# Variants of a minibinder against a Nonomuraea anti-sigma regulatory factor

The target is the anti-sigma regulatory factor (Ser/Thr protein kinase) from Nonomuraea.

Target sequence: MIAPVSDRFAPLPPAVRASELTLLALHTAITIGGQLARITARVWDLPHLEHLAEQAAGHLLARAVEGTGHPAPNLRYSDIDPTTLATVGVRVHRSADALIIDVWDTDPVLPSTTPPDRHLSAVDSLARRWGSYPAPRGGKVVWAEVGPKAA

Starting binder sequence: MTKKEKVKELKKKLKEIQKEAKKLIAKGKKIPLEAVIEYQEAYSDLDENAGSGDVTDEELINIFNFYMIMAANNA

Computed backbone of the complex, before any changes:
């Protein structure tokens, strides 16, 4: 897995491995980003996190696409104006026994925590914790920490 | 068309897009946005139709790595 560096996200410490994709803000980004998170968990020898990572990434990306892109599941590319099509970013990196999933989009408005929307409510139930920050070069990042539940 | 035939067709489509993109990159040309969209959508269709074992982890890694190559060379 290639671990590219992007200026859309806050920099990671030098030793931290990451997997990253920039995706067109289409419904299909949800599928692809979820699969990135799932296979990253497997490749990094964390197979017990595959499902949680896929679900968390899916909710974060669905939120990003619904807010900035074209969420309709049967949209064809011929129905899209390529000069105005937004992108979203997804980055997966490891922190101790957990994966951190970061999702960037172009909307700088940070999510409300009271009340969280349906996607962030799902993330809150799946993840140990989540948060958001203004992105360094515009837009925002919403992130989730996915790991084993405390015994 | 069966789901297995659709999976085979979609794998071929992804490989064809990769092949055409490689030719453009070798000539120092940018990859058109339409090709990036087609690739992203073909992968999503593949995932929808693929059953257990239809797509290996190696195939998935290849698909993701090539998407990054296409995105880096997009106009």
């Amino acid at each position: 897995m290639i671990a590219p560096v992007s200026d859309r996200f806050a920099p990671l410490p030098p030793a931290v491995r990451a997997s990253e994709l920039t995706l067109l803000a289409l419904h299909t980004a949800i599928t692809i980003g979820g699969q990135l998170a799932r296979i990253t968990a497997r490749v990094w020898d964390l197979p017990h996190l595959e499902h949680l990572a896929e679900q968390a990434a899916g909710h974060l990306l669905a939120r990003a696409v619904e807010g900035t892109g074209h969420p309709a599941p049967n949209l064809r590319y011929s129905d899209i104006d390529p000069t105005t099509l937004a992108t979203v970013g997804v980055r997966v990196h490891r922190s101790a026994d957990a994966l951190i999933i970061d999702v960037w989009d172009t909307d700088p408005v940070l999510p409300s925590t009271t009340p969280p929307d349906r996607h962030l409510s799902a993330v809150d139930s799946l993840a140990r914790r989540w948060g958001s920050y203004p992105a360094p070069r515009g837009g925002k990042v919403v992130w989730a920490e996915v790991g084993p539940k405390a015994a | 068309m069966t789901k297995k035939e659709k999976v085979k067709e979609l794998k071929k489509k992804l490989k064809e897009i990769q092949k055409e993109a490689k030719k453009l990159i070798a000539k120092g040309k940018k990859i058109p946005l339409e090709a990036v969209i087609e690739y992203q959508e073909a992968y999503s269709d593949l995932d929808e139709n693929a059953g257990s074992g239809d797509v290996t982890d190696e195939e998935l890694i290849n698909i993701f790595n090539f998407y990054m190559i296409m995105a880096a060379n997009n106009a």

All structures and outcomes here are computed predictions, not experimental measurements.

## Round 1: position 38

With E to I at position 38, the binder is predicted to bind about as tightly as the starting design. The starting design cannot be placed on the target with confidence, so its contacts are unknown. The new I38, on the binder's second helix, makes no consistent contact with the target, which may be why a hydrophobic side chain adds nothing. The starting design remains the template, the best design so far and the one that receives the next mutation.

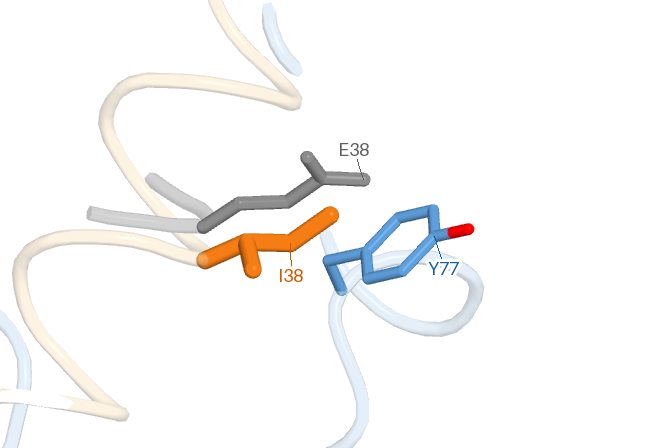
E to I at position 38 near target Y77, with the old side chain in gray, the new one in orange and target residues in blue. Each close-up shows one of several predicted models, with close polar atoms joined by dashes; some don't hold up in repeat predictions, and the text doesn't count them.

## Round 2: position 64

According to the structural model, F to Y at position 64 decreases binding. The mutation adds a hydroxyl to an aromatic ring on the third helix. Neither version has a reliable placement on the target, so contacts cannot explain the loss. The template keeps F64.

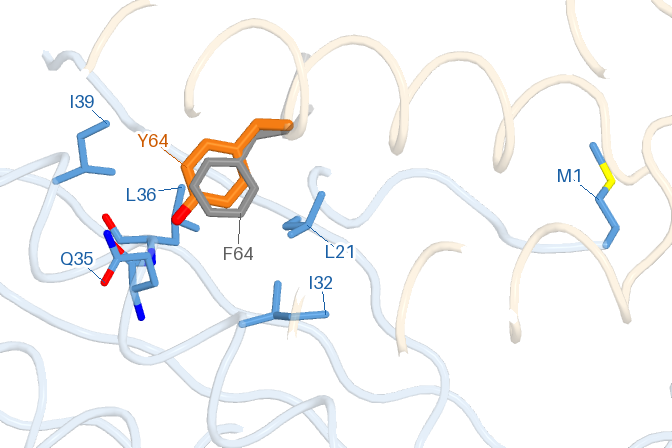
F to Y at position 64, with target M1, L21, I32, Q35, L36 and I39.

## Round 3: position 67

Provided Y to Q at position 67 is present, the binder's hold on the target is expected to tighten. The binder now settles into a defined position, with Q67 on its third helix lying against target strand residues L21 and L23. The slimmer, more flexible glutamine may fit beside this strand where the tyrosine ring does not. This variant becomes the template.

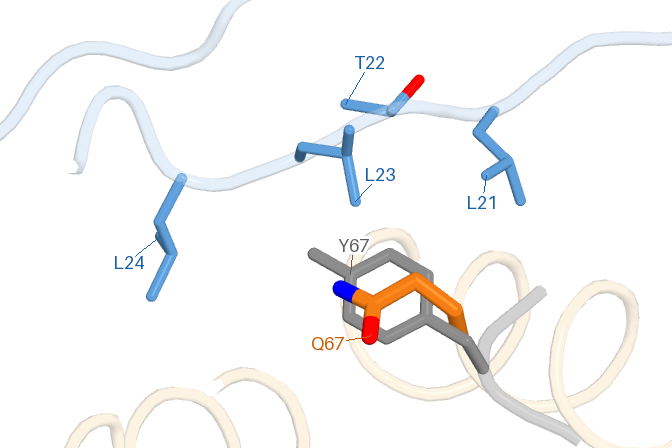
Y to Q at position 67, beside target L21, T22, L23 and L24.

## Round 4: position 68

The mutation M to L at position 68 is classed as reducing predicted affinity. In the template, M68 on the third helix rests against target E20 and L21. With leucine, the binder's placement becomes uncertain again. Both side chains are hydrophobic, so the difference probably lies in shape, as unbranched methionine reaches farther and bends more easily along a strand. M68 stays.

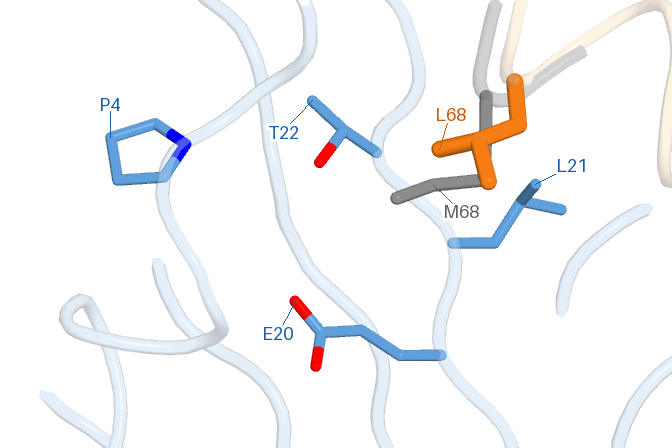
M to L at position 68, with target P4, E20, L21 and T22.

## Round 5: position 38

With E to A at position 38, the modelled binder holds the target about as tightly as the template does. E38 has no lasting target contact, and A38 only grazes target Y77. Since neither isoleucine nor alanine makes a clear difference, this position seems to lie outside the working interface. The template is unchanged.

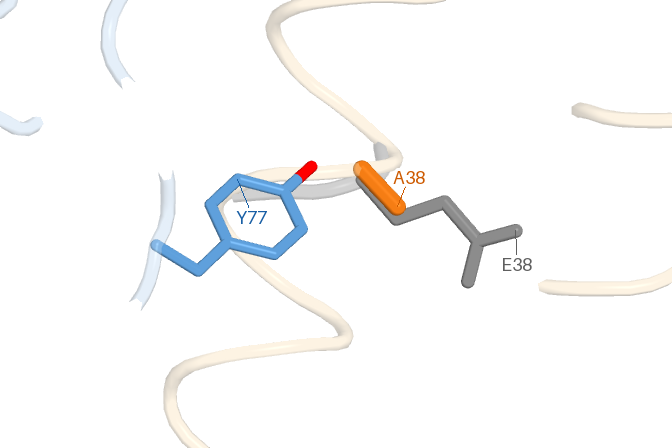
E to A at position 38, near target Y77.

## Round 6: position 60

In the structural model, L to A at position 60 decreases binding. L60, on the third helix, sits against I39 on a target helix, whereas the alanine variant has no dependable binding position. A lone methyl group is probably too short to maintain this hydrophobic contact. The template retains L60.

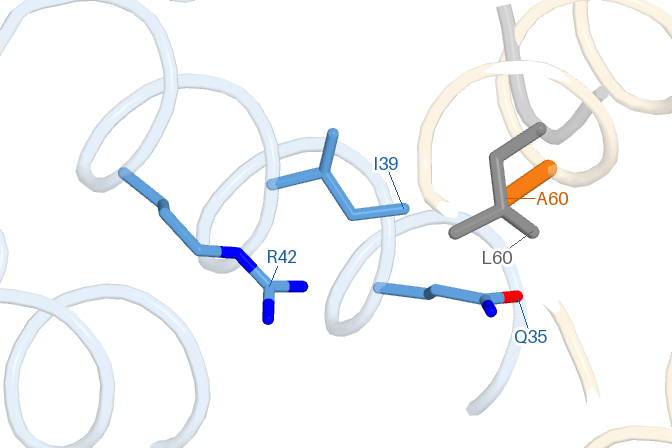
L to A at position 60, with target Q35, I39 and R42.

## Round 7: position 43

Once Y to F at position 43 is in place, the binder's predicted hold tightens greatly. Both rings reach from the second helix to target I32. The visible gain is elsewhere, as binder Q67 now hydrogen bonds to the backbone of target T22. Removing the hydroxyl may spare the cost of burying a polar group beside I32 and let the binder seat better. F43 is carried forward with Q67.

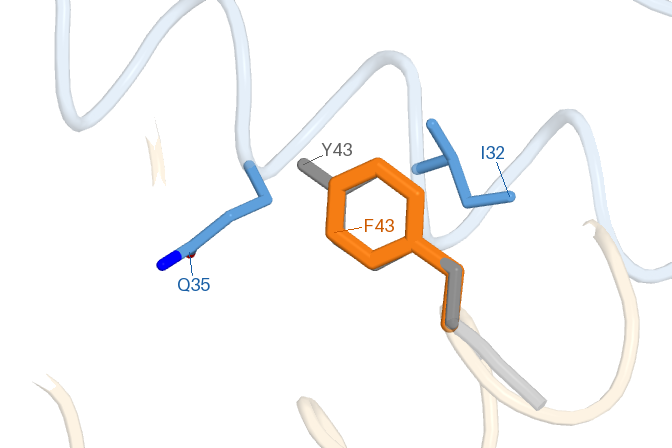
Y to F at position 43, beside target I32 and Q35.

## Round 8: position 64

The mutation F to N at position 64 is predicted to be strongly affinity-reducing. F64 spans target L21 on the strand and Q35, L36 and I39 on the helix. N64 merely brushes L21 and L36, and binder Q67 loses its hydrogen bond to target T22. A small polar amide apparently leaves this largely hydrophobic site unfilled. F64 stays.

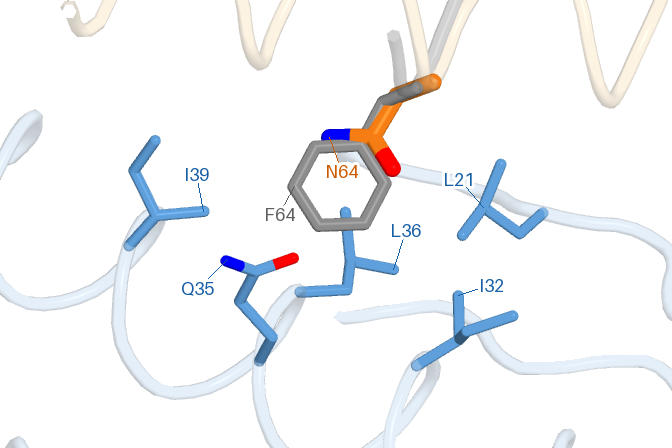
F to N at position 64, among target L21, I32, Q35, L36 and I39.

## Round 9: position 47

With D to R at position 47, the binder is predicted to bind less tightly. D47, on the second helix, contacts target T31 and Q35 and lies near the like charge of target E54. Arginine removes that pairing of negative charges and both contacts and hydrogen bonds to Q35. However, the T31 contact disappears, along with the bond from binder Q67 to target T22. The long side chain may disturb the fit more than its charge helps. The mutation is dropped.

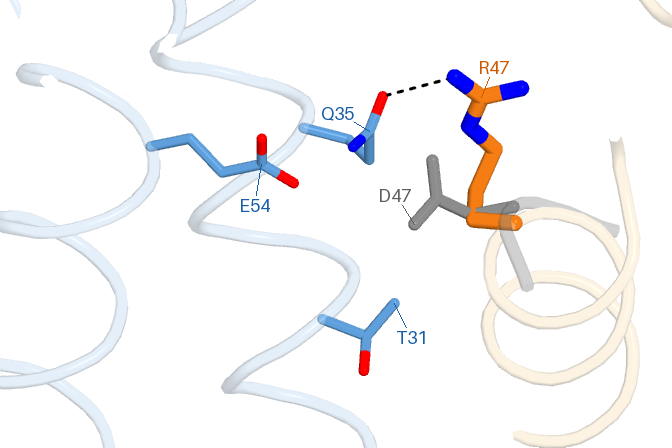
D to R at position 47, with target T31, Q35 and E54.

## Round 10: position 40

According to the model, Q to M at position 40 sharply decreases binding. Q40, on the second helix, fits against target L23, L24 and I32 while hydrogen bonding to T28 and to the backbone of L24. With methionine, the binder can no longer be placed reliably. Methionine is similar in size but has no amide, which suggests that those hydrogen bonds help fix the binder's position. The template keeps Q40.

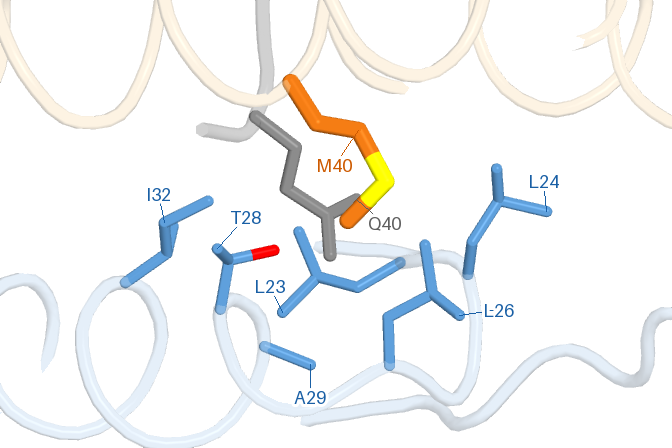
Q to M at position 40, among target L23, L24, L26, T28, A29 and I32.

## Round 11: position 74

Provided the binder carries N to R at position 74, its hold is expected to tighten. N74, in the loop at the binder's C-terminal end, makes no regular target contact, while R74 reaches target L24. No salt bridge appears, so the benefit may come from arginine's length and the hydrocarbon part of its side chain. R74 joins the template.

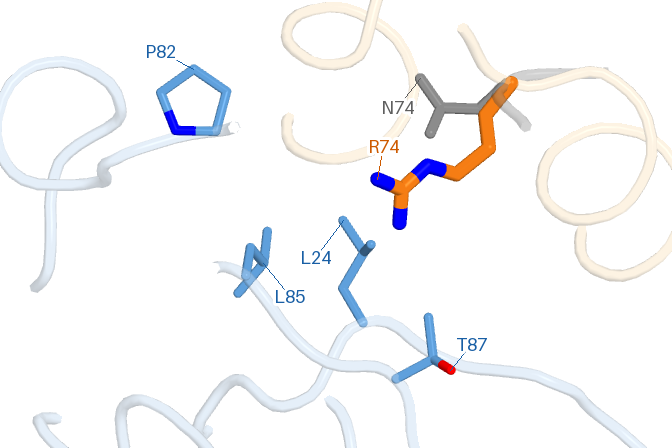
N to R at position 74, with target L24, P82, L85 and T87.

## Round 12: position 57

The mutation D to Y at position 57 is classed as greatly reducing computed affinity. D57, on the third helix, touches target I39 and forms a salt bridge with target R42. Tyrosine keeps I39 and adds target V43, but gives up the charge pair. Elsewhere, binder R74 gains a hydrogen bond to the backbone of target L85, while binder E34 and F64 lose contact with target Y77 and I32, respectively. The new contacts seem a poor exchange for the salt bridge and the earlier packing. D57 stays.

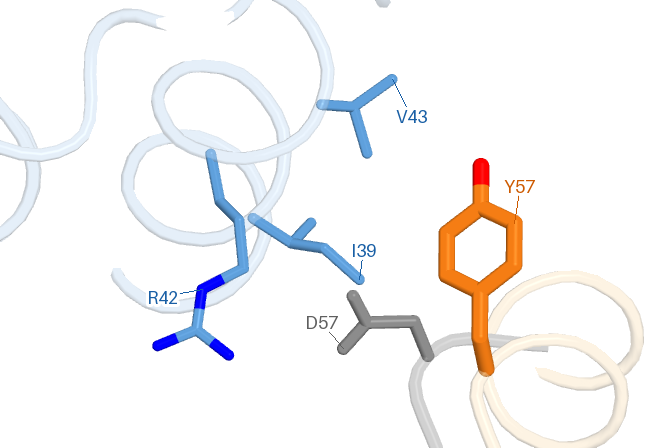
D to Y at position 57, beside target I39, R42 and V43.

## Round 13: position 47

With D to L at position 47, the binder is predicted to bind more tightly. In the current template, D47 contacts target T31 and Q35 and hydrogen bonds to Q35. Leucine gives up that bond but keeps both contacts and adds target I32, while binder E48 gains a hydrogen bond to T31. Together with the arginine result, this suggests that the site prefers moderate hydrophobic bulk to either charge. L47 is carried forward.

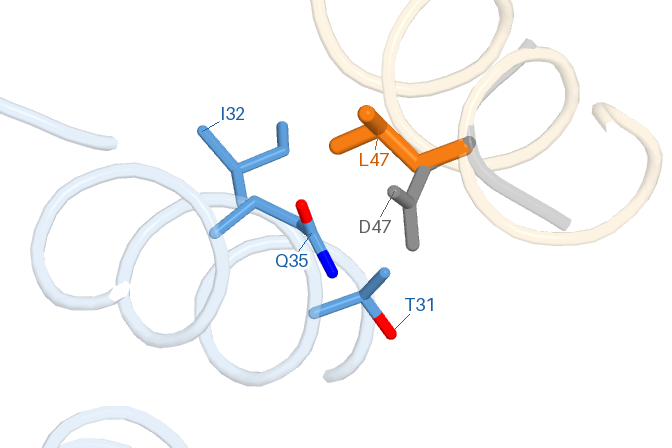
D to L at position 47, with target T31, I32 and Q35.

## Round 14: position 65

According to the structural model, N to M at position 65 leaves binding essentially unaffected. N65, on the third helix, skims target M1 and I2, and methionine finds no stable partner. Binder Q67 loses its hydrogen bond to target T22, and binder M68 loses its contact with the same residue. These losses carry no clear cost, so the T22 bond alone is unlikely to explain the large gain in round 7. The template is unchanged.

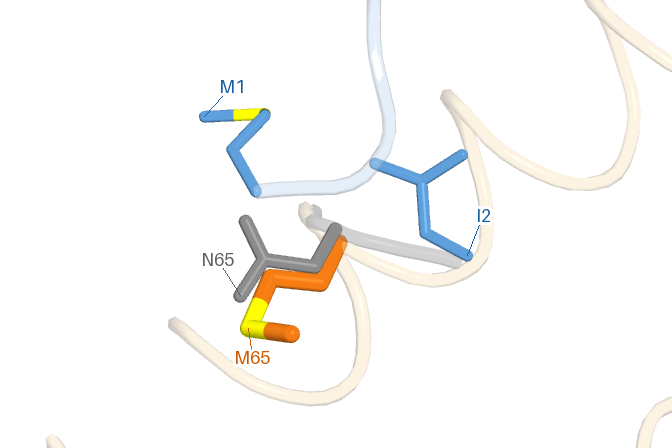
N to M at position 65, near target M1 and I2.

## Round 15: position 48

When E to L at position 48 is present, the binder's predicted hold stays about the same. E48, on the second helix, hydrogen bonds to target T31, and leucine leans against that residue instead. Threonine offers both a hydroxyl and a methyl group, so one kind of contact may simply replace the other. The template keeps E48.

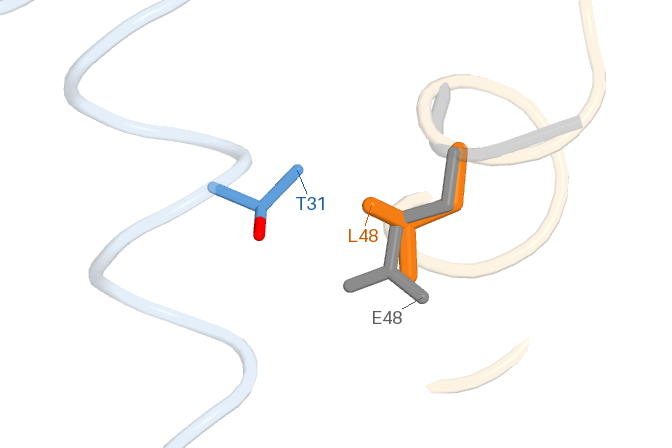
E to L at position 48, beside target T31.

## Round 16: position 34

The mutation E to S at position 34 is predicted to be roughly affinity-neutral. Both residues contact target Y77 from the second helix, so this contact appears to need neither the length nor the charge of glutamate. E34 stays.

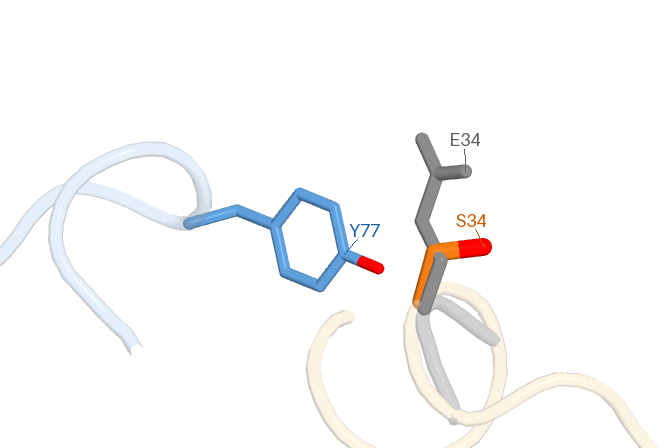
E to S at position 34, beside target Y77.

## Round 17: position 60

With L to F at position 60, the binder is predicted to bind far less tightly. Like leucine, phenylalanine touches target I39, but binder D57 and I61 both lose their contacts with it. Binder M68 picks up target P4. The larger, rigid ring probably pushes this part of the third helix away from I39. Since alanine also does worse, the position seems to call for an intermediate size. L60 is retained.

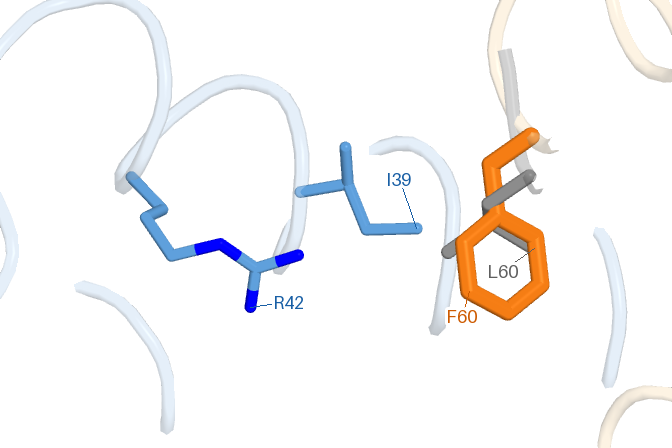
L to F at position 60, with target I39 and R42.

## The best design

The top-ranked variant combines Y to Q at position 67, Y to F at position 43, N to R at position 74 and D to L at position 47. It is predicted to bind far better than the starting design, and its interface is modelled with confidence.

Final binder sequence: MTKKEKVKELKKKLKEIQKEAKKLIAKGKKIPLEAVIEYQEAFSDLLENAGSGDVTDEELINIFNFQMIMAANRA

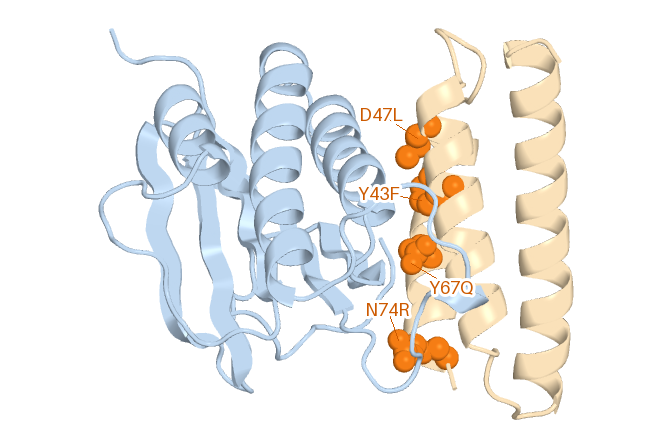
The whole final complex, with the target in pale blue, the binder in pale orange and the side chains that differ from the start as orange spheres.

## What this target wants from a binder

The predictions favor two binder helices covering the hydrophobic surface formed by the target's L21 to L24 strand and its helix bearing I32, L36 and I39. Binder F64 bridges strand and helix, F43 and L47 meet target I32, and L60 and I61 meet target I39. Phenylalanine is preferred at 43 and 64, leucine at 47 and 60, and flexible methionine at 68, against the strand. Binder L33, V36 and I37 add hydrophobic cover around target L24, although no round tests them.

Polar side chains are favored where they have a specific partner: binder Q40 with target T28 and the L24 backbone, binder D57 with target R42, and binder Q67 alongside the strand. Arginine is favored at 74, though its contact with target L24 is not a steady feature of the final complex. Binder positions 34, 38, 48 and 65 tolerate the mutations tried without clear benefit.

The predictions argue against tyrosine at 43, 64 or 67, a small polar residue at 64, a charge at 47 and leucine at 68. They also disfavor removing the amide at 40 or the acid at 57, and making the side chain at 60 either much smaller or bulkier than leucine.